# Side-chain recognition between a nanobody and a bacterial ABM domain-containing protein

The target is an ABM domain-containing protein from bacteria.

Target sequence: MMIITVFRSRLRPGVEPEYQRVARQMSELVRHMGGFVDEKRFTSDDGERVTIVRFNGRENHRAWAEHPDHVGAQQRGRAEFYSWYDISVAEETYGRRFESSLS

Starting nanobody, numbered sequentially rather than by an antibody scheme: EVQLVESGGGLVQPGGSLRLSCAASGRTVSTLSVAWFRQAPGQEREFVAGIQGFGGTTLYADSVRGRFTNSRDNSKNTLYLQMNSLRAEDTAVYYCAASTFLLLRLLKRAGSYDYWGQGTLVTVSS

Structure prediction before any mutation:
């Protein structure tokens, strides 16, 4: 069962280099978690950031959500990086992928 | 800039106890990943105990687990190492180290730390 996390955020001024360093560390860590499927990052036209992470299985997602490095990084984010964030965690009810056959 | 000053070293008998202090300045100690390392003559610096910044997860070297307790006092901006049941092999210069947030696997590595104190000598001898 696919668990999808949508993390919307906005950074405080002047923190982007250190934020990106920490975010890269978290991306490296999450790739090695059991049940990790993928992670994609987006920035909107107005500067809002969105990270989408997918895990296979509730227990695997929970292990990541409770991982001490992840918890610590989130606490640092609240204290030093984010103006705000909004997190939604949902179970996927349907998914389909299309790729063009042209290559 | 972070500055670290260790104190509390001295001579103690085997089985005794000693508490080391590391006074930090420049940054709140709770926002730092902090650690104690020790170095005996002719040896590399060895990880003793560490506390991850923000989350506060604590790691110990196997050789000290159950005997040493690492802690922070945010009101005094100070890191402590309580050392109990001391043994001759605990004799070393003890160093306080700090950096910004470190992953747990990096907490034990001396190369991960940007800031170091001058060291305090602990001698465990009859």
């Amino acid at each position: 069962m696919m668990i999808i996390t949508v993390f919307r955020s906005r950074l405080r001024p002047g923190v982007e280099p250190e934020y990106q360093r920490v975010a890269r560390q978290m991306s490296e860590l999450v790739r090695h978690m059991g049940g990790f499927v993928d992670e994609k990052r987006f920035t909107s036209d107005d500067g809002e950031r969105v990270t989408i992470v997918r895990f296979n299985g509730r227990e695997n997602h929970r292990a990541w959500a409770e991982h001490p490095d992840h918890v610590g990084a989130q606490q640092r984010g609240r204290a030093e990086f984010y103006s705000w964030y909004d997190i939604s965690v949902a179970e996927e009810t349907y998914g389909r992928r299309f790729e063009s056959s042209l290559s | 800039e972070v500055q670290l000053v260790e104190s509390g070293g001295g001579l103690v008998q085997p089985g005794g106890s000693l508490r080391l202090s590391c006074a930090a300045s420049g940054r709140t100690v709770s926002t730092l990943s902090v650690a104690w390392f020790r170095q005996a003559p002719g040896q590399e610096r060895e990880f003793v105990a560490g506390i991850q910044g923000f989350g506060g997860t604590t790691l110990y070297a196997d050789s000290v687990r159950g005997r040493f307790t690492n802690s922070r006092d945010n009101s005094k901006n100070t890191l402590y190492l309580q050392m109990n049941s001391l043994r001759a092999e605990d004799t070393a210069v003890y160093y306080c180290a700090a950096s910004t947030f470190l992953l747990l696997r990096l907490l034990k590595r001396a190369g991960s730390y940007d800031y170091w104190g001058q060291g305090t000598l602990v001698t465990v001898s009859s």

All structures and effects on binding described here are computational predictions, not laboratory measurements.

## Trial 1: F54V/F101I/L104F

The F54V/F101I/L104F variant shows far poorer predicted binding than the starting design, which remains the current lead. In that design, binder Phe54 rests against target Gln75, Arg76 and Glu80, binder Phe101 covers target Asp69, Gly72, Ala73 and Arg76, and binder Leu104 meets target Pro68 and Asp69. The variant cannot be placed reliably. Removing rings from this helical surface may cost packing, but the three swaps cannot be judged separately.

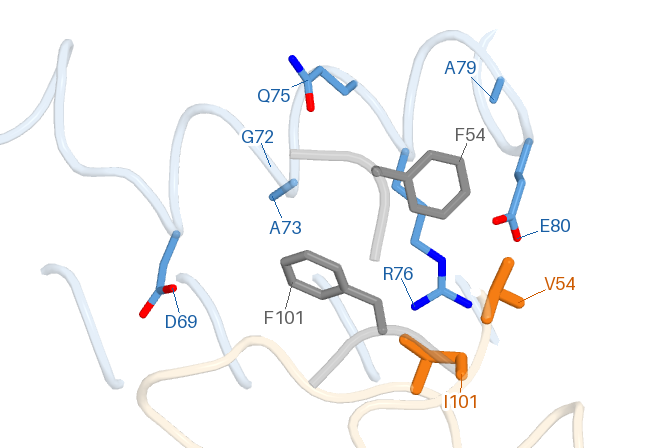
F101I and F54V near target Asp69, Gln75, Arg76 and Glu80, with old side chains gray, new ones orange and target residues blue. Dashes in these pictures mark polar contacts in a single prediction; the text follows the consensus of the predictions, so the two can differ.

## Trial 2: L104I/K108G

If the binder undergoes L104I/K108G, its complex with the target is predicted to form more readily, and both swaps enter the current lead. In the binder's CDR3 loop, Ile104 lies against target Pro68 and Asp69 and keeps the backbone hydrogen bond to Asp69, just as leucine does. Binder position 108 has no lasting target contact as either lysine or glycine. The contacts do not explain the gain.

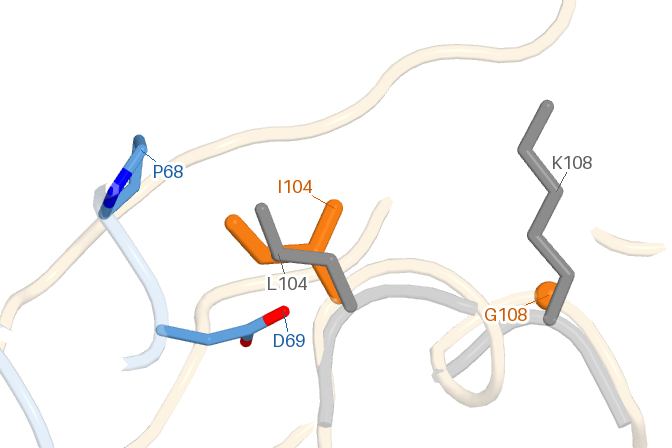
L104I and K108G, shown with target Pro68 and Asp69.

## Trial 3: G55A

G55A is expected to weaken binding, so the current lead keeps its glycine. Gly55, in the binder's CDR2 loop, only grazes target Gly72 and Gln75, whereas Ala55 makes a backbone hydrogen bond to Gln75. The added bond does not account for the loss. Possibly the methyl group restricts the loop in a way that suits the surrounding side chains poorly.

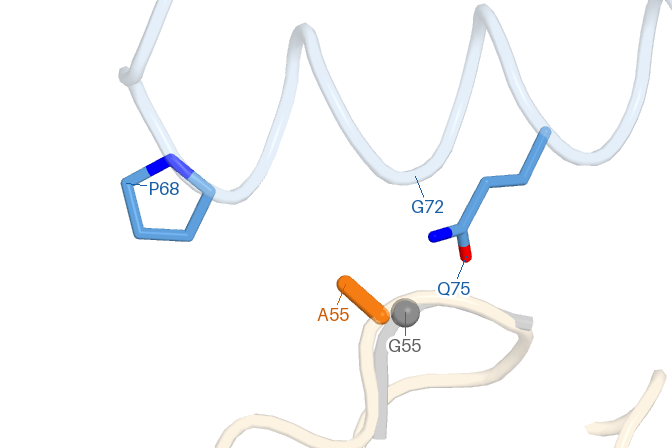
G55A beside target Pro68, Gly72 and Gln75.

## Trial 4: V29I/F54W/F101W

The V29I/F54W/F101W variant is a keeper: it is modelled to bind better and becomes the current lead. Binder Trp54 retains the contacts with target Gln75, Arg76 and Glu80 and extends to Gly72 and Ala79. Binder Trp101 still covers target Gly72, Ala73 and Arg76, adding contact with Val22 and a hydrogen bond to Gln25. Binder Leu103 now reaches Gln25 too, while position 29 in CDR1 makes no steady contact before or after.

Tryptophan offers a broader face than phenylalanine and a ring NH that can donate a hydrogen bond. It plausibly suits the room left by the target's small glycine and alanines, although no single swap can take the credit.

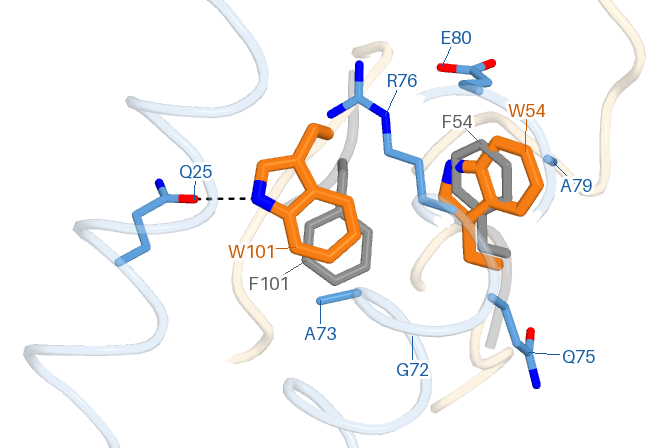
F101W and F54W with target Gln25, Gly72, Ala73, Arg76 and Ala79.

## Trial 5: L103R

The L103R variant shows much poorer computed binding than the current lead and is set aside. Leu103 in the binder's CDR3 sits against target Gln25 and Asp69; with arginine, no dependable arrangement of the complex emerges. A nearby aspartate might seem to invite a positive charge, but the result suggests that a long, charged side chain cannot replace leucine's compact nonpolar fit.

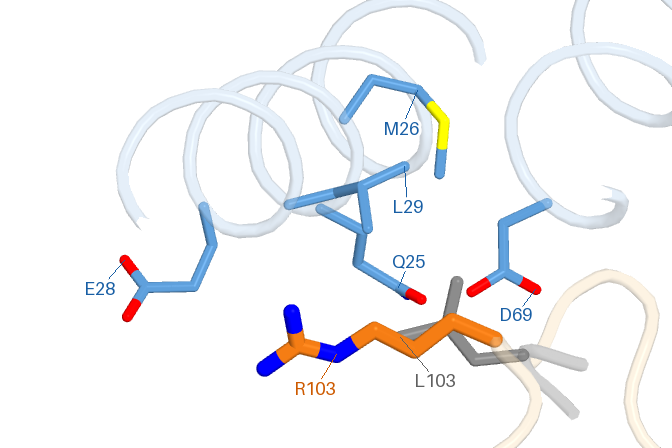
L103R among target Gln25, Glu28, Leu29 and Asp69.

## Trial 6: L103F

With L103F, the complex is predicted to form far less readily, and leucine stays. Binder Phe103 keeps the contacts with target Gln25 and Asp69 and adds Met26 and Leu29. Touching these hydrophobic residues looks favorable, so the contacts alone do not explain the loss. The rigid ring may fit awkwardly in a space that suits a branched side chain.

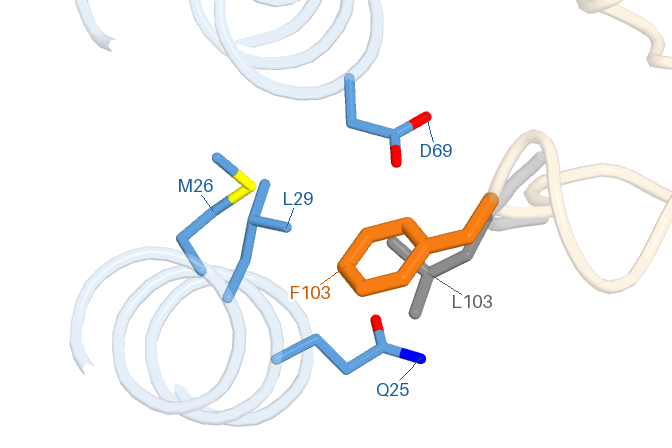
L103F with target Gln25, Met26, Leu29 and Asp69.

## Trial 7: R27F/L103W

R27F/L103W is expected to weaken binding greatly, and neither swap is retained. Arg27 in the binder's CDR1 forms a salt bridge with target Glu80, which phenylalanine cannot supply. Tryptophan at binder position 103 adds still more bulk where phenylalanine already fares badly. The variant's position on the target is uncertain, and either swap, or both, could be responsible.

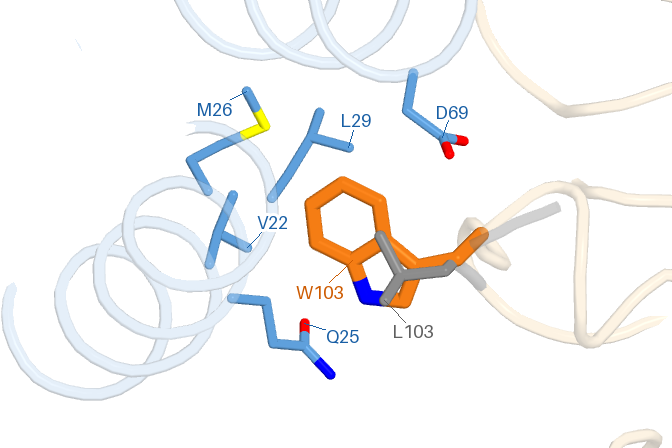
L103W near target Val22, Gln25, Met26, Leu29 and Asp69.

## Trial 8: G55A

The G55A variant, now made from the tryptophan-bearing current lead, is one to keep: it is predicted to bind better and takes over as lead. As in trial 3, the glancing contact of binder Gly55 with target Gly72 and Gln75 gives way to a backbone hydrogen bond with Gln75. The two backgrounds differ only by V29I/F54W/F101W. Perhaps neighboring Trp54 settles the loop into a shape that alanine supports. The same swap, with the same new contact, can have opposite effects in different surroundings.

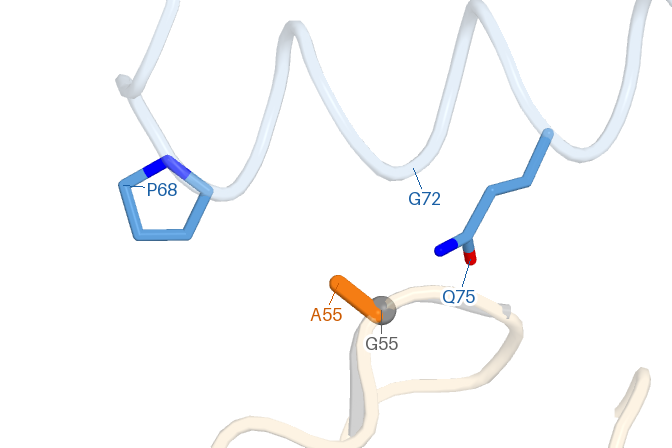
G55A with target Pro68, Gly72 and Gln75.

## Trial 9: W101Q

The W101Q variant shows far poorer modelled binding and is discarded. Binder Trp101 spans target Val22, Gly72, Ala73 and Arg76 and hydrogen-bonds to Gln25. Gln101 offers only a hydrogen bond to target Arg76, and the bond between binder Ala55 and target Gln75 also disappears. A flexible amide apparently cannot stand in for the broad ring, which may also help hold CDR2 in position.

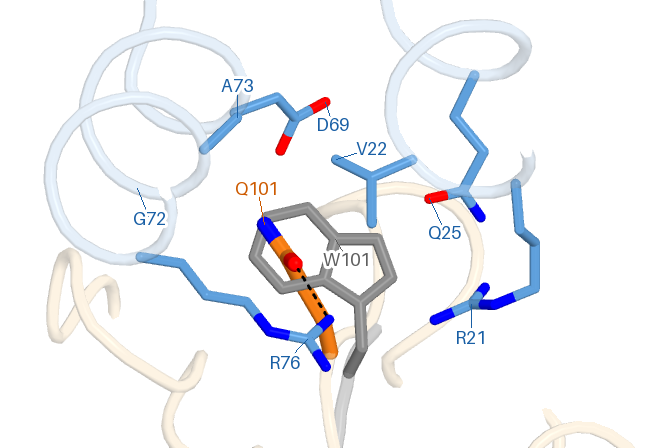
W101Q among target Val22, Gln25, Gly72, Ala73 and Arg76.

## Trial 10: W101G/I104L

After W101G/I104L, the complex is expected to form much less readily, so the current lead stands. The variant has no trustworthy placement. Glycine removes the whole ring that binder position 101 lays across the target, while position 104 returns to leucine, which earlier makes the same contacts as isoleucine. Loss of the tryptophan is the likelier cause, given trial 9, though this pair does not isolate it.

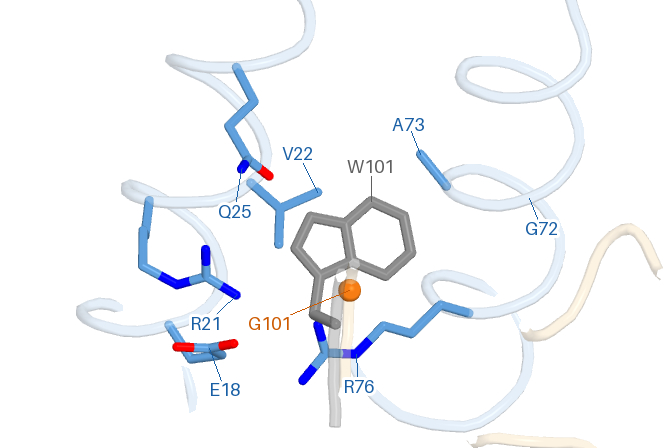
W101G near target Val22, Gln25, Ala73 and Arg76.

## Trial 11: W54N/T100W

W54N/T100W is expected to weaken binding sharply and is not carried forward. Small, polar asparagine is unlikely to cover the stretch from target Gly72 to Glu80 as binder Trp54 does. Binder Thr100 in CDR3 only brushes target Arg76, and a tryptophan there may crowd the interface. With no reliable model of the variant complex, both explanations remain inferences.

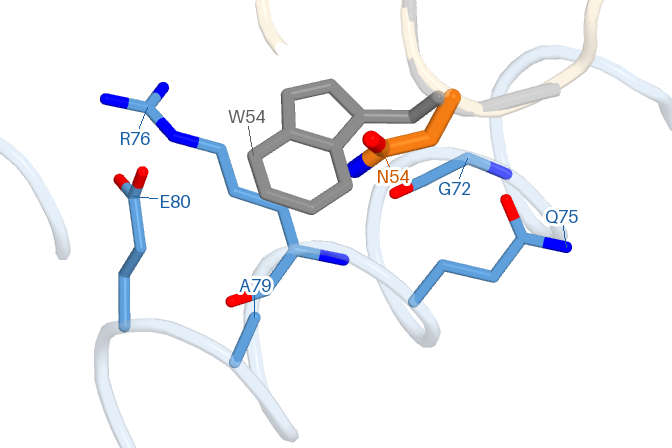
W54N, laid onto the earlier design's pose, with target Gly72, Gln75, Arg76, Ala79 and Glu80.

## Trial 12: T57N/L103V

The T57N/L103V variant is one to drop: it is computed to bind worse than the current lead. Binder position 57 in CDR2 skims target Pro68 with either residue. Binder Val103 still meets target Asp69 but trades packing against Gln25 for a backbone hydrogen bond.

Elsewhere, binder Ser99 gains a hydrogen bond to target Arg21, and binder Thr100 bonds to target Glu18 and Arg76, while binder Ala55 loses its bond to target Gln75. The new polar contacts seem not to repay what is lost, perhaps because they mostly replace bonds to water.

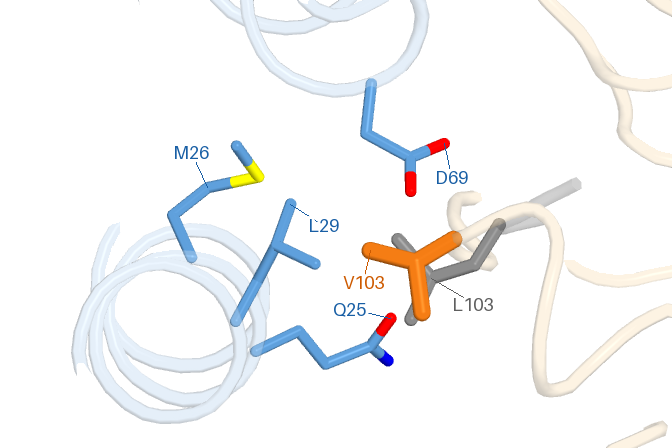
L103V beside target Gln25, Met26, Leu29 and Asp69.

## Trial 13: R27K

The R27K variant shows essentially unchanged predicted binding, and the current lead retains arginine. Binder Lys27 preserves the salt bridge with target Glu80 and no longer makes arginine's close approach to the like-charged target Arg76. That relief brings no evident benefit, which suggests that either positive side chain serves here.

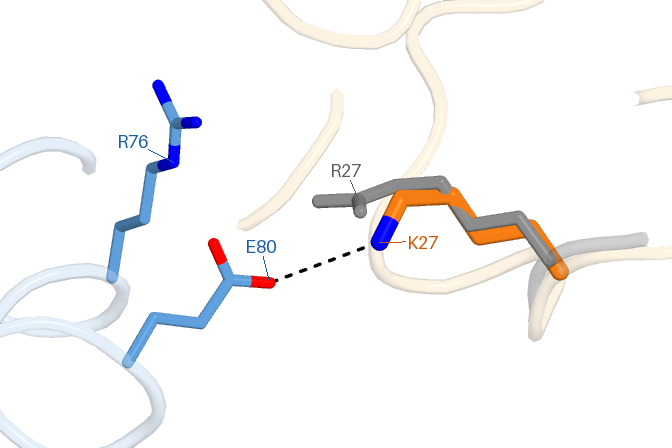
R27K with target Arg76 and Glu80.

## Trial 14: R105P

If the binder takes on R105P, its complex is predicted to form far less readily, and the swap is rejected. Binder Arg105 has only marginal contact with target Leu29, yet the proline variant cannot be positioned with confidence. Direct contacts explain little. Proline constrains the backbone and lacks an amide hydrogen, so it may distort the CDR3 segment that presents Leu103 and Ile104.

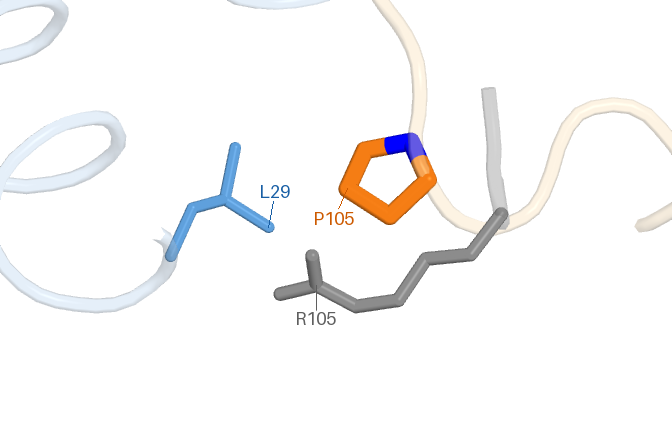
R105P, laid onto the earlier design's pose, near target Leu29.

## Trial 15: W101F/I104Y

W101F/I104Y is expected to weaken binding greatly, leaving the current lead in place. Binder Phe101 touches target Val22, Gln25, Met26 and Ala73, but gives up Gly72, Arg76 and the hydrogen bond to Gln25. Binder Tyr104 keeps the backbone bond to target Asp69 without isoleucine's packing against Pro68 and Asp69. Binder Thr100 gains hydrogen bonds to target Glu18 and Arg21, while binder Ala55 loses its bond to target Gln75. Together, the swaps appear to shift the binder toward the target's Glu18 to Met26 stretch.

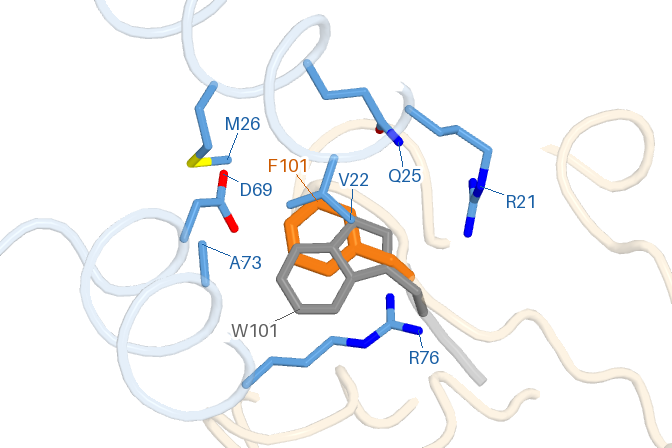
W101F among target Val22, Gln25, Met26, Ala73 and Arg76.

## Trial 16: W54F/W101L

The W54F/W101L variant is dropped, since it is modelled to bind far worse than the current lead. Both swaps shrink binder side chains that lie against target Gly72 and Arg76, and leucine cannot make the hydrogen bond from binder Trp101 to target Gln25. No convincing complex results. Reduced aromatic coverage is a reasonable explanation, though each swap's share is unknown.

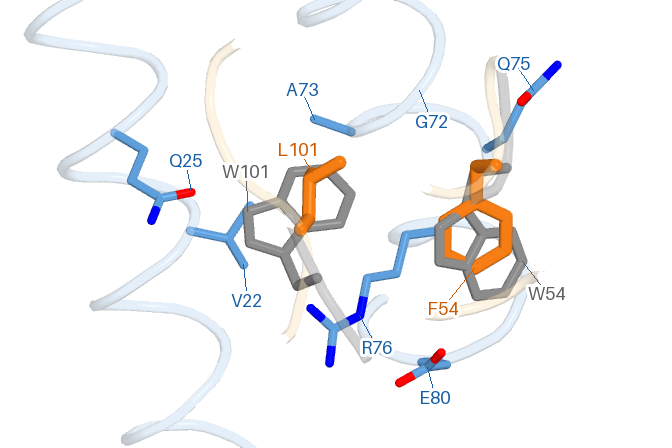
W101L and W54F with target Val22, Gln25, Gly72, Gln75, Arg76 and Glu80.

## The resulting design

The best design is the lead from trial 8, which carries V29I/F54W/G55A/F101W/L104I/K108G. It is predicted to bind far better than the starting nanobody, and its interface is modelled with confidence.

Final sequence: EVQLVESGGGLVQPGGSLRLSCAASGRTISTLSVAWFRQAPGQEREFVAGIQGWAGTTLYADSVRGRFTNSRDNSKNTLYLQMNSLRAEDTAVYYCAASTWLLIRLLGRAGSYDYWGQGTLVTVSS

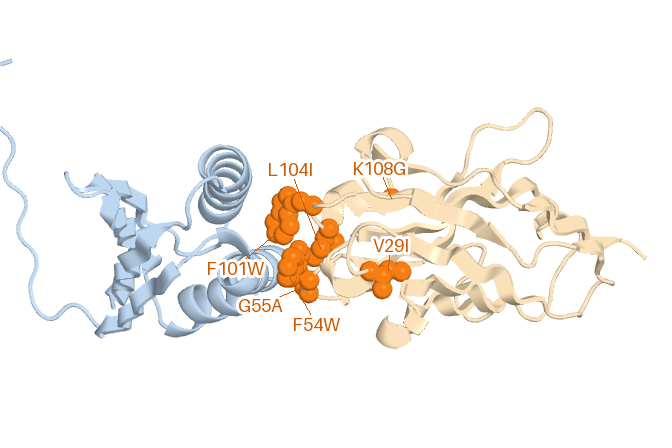
The whole final complex, with the target pale blue, the binder pale orange and side chains that differ from the start as orange spheres.

## What this target wants from a binder

The predictions favor broad aromatic side chains laid across the target's helices. Binder Trp101 links target Val22 and Gln25 with Gly72, Ala73 and Arg76, while binder Trp54 covers target Gly72, Gln75, Arg76, Ala79 and Glu80. Every variant that replaces either tryptophan fares far worse, although only position 101 is tested alone. Alanine at binder position 55, with its backbone bond to target Gln75, is favored only in the background that includes both rings.

Near target Pro68 and Asp69, the predictions favor medium-sized aliphatic side chains: leucine at binder position 103 and isoleucine at 104, the latter introduced together with Gly108. Polar contacts complete the interface. Binder Gln52, never varied, hydrogen-bonds to target Asp69, and either arginine or lysine at binder position 27 pairs with target Glu80.

The binder changes to avoid, by these predictions, are arginine or an aromatic ring at 103, proline at 105, and smaller side chains at 54 and 101. Extra hydrogen bonds appear to be a poor trade when they come at the expense of well-fitted packing.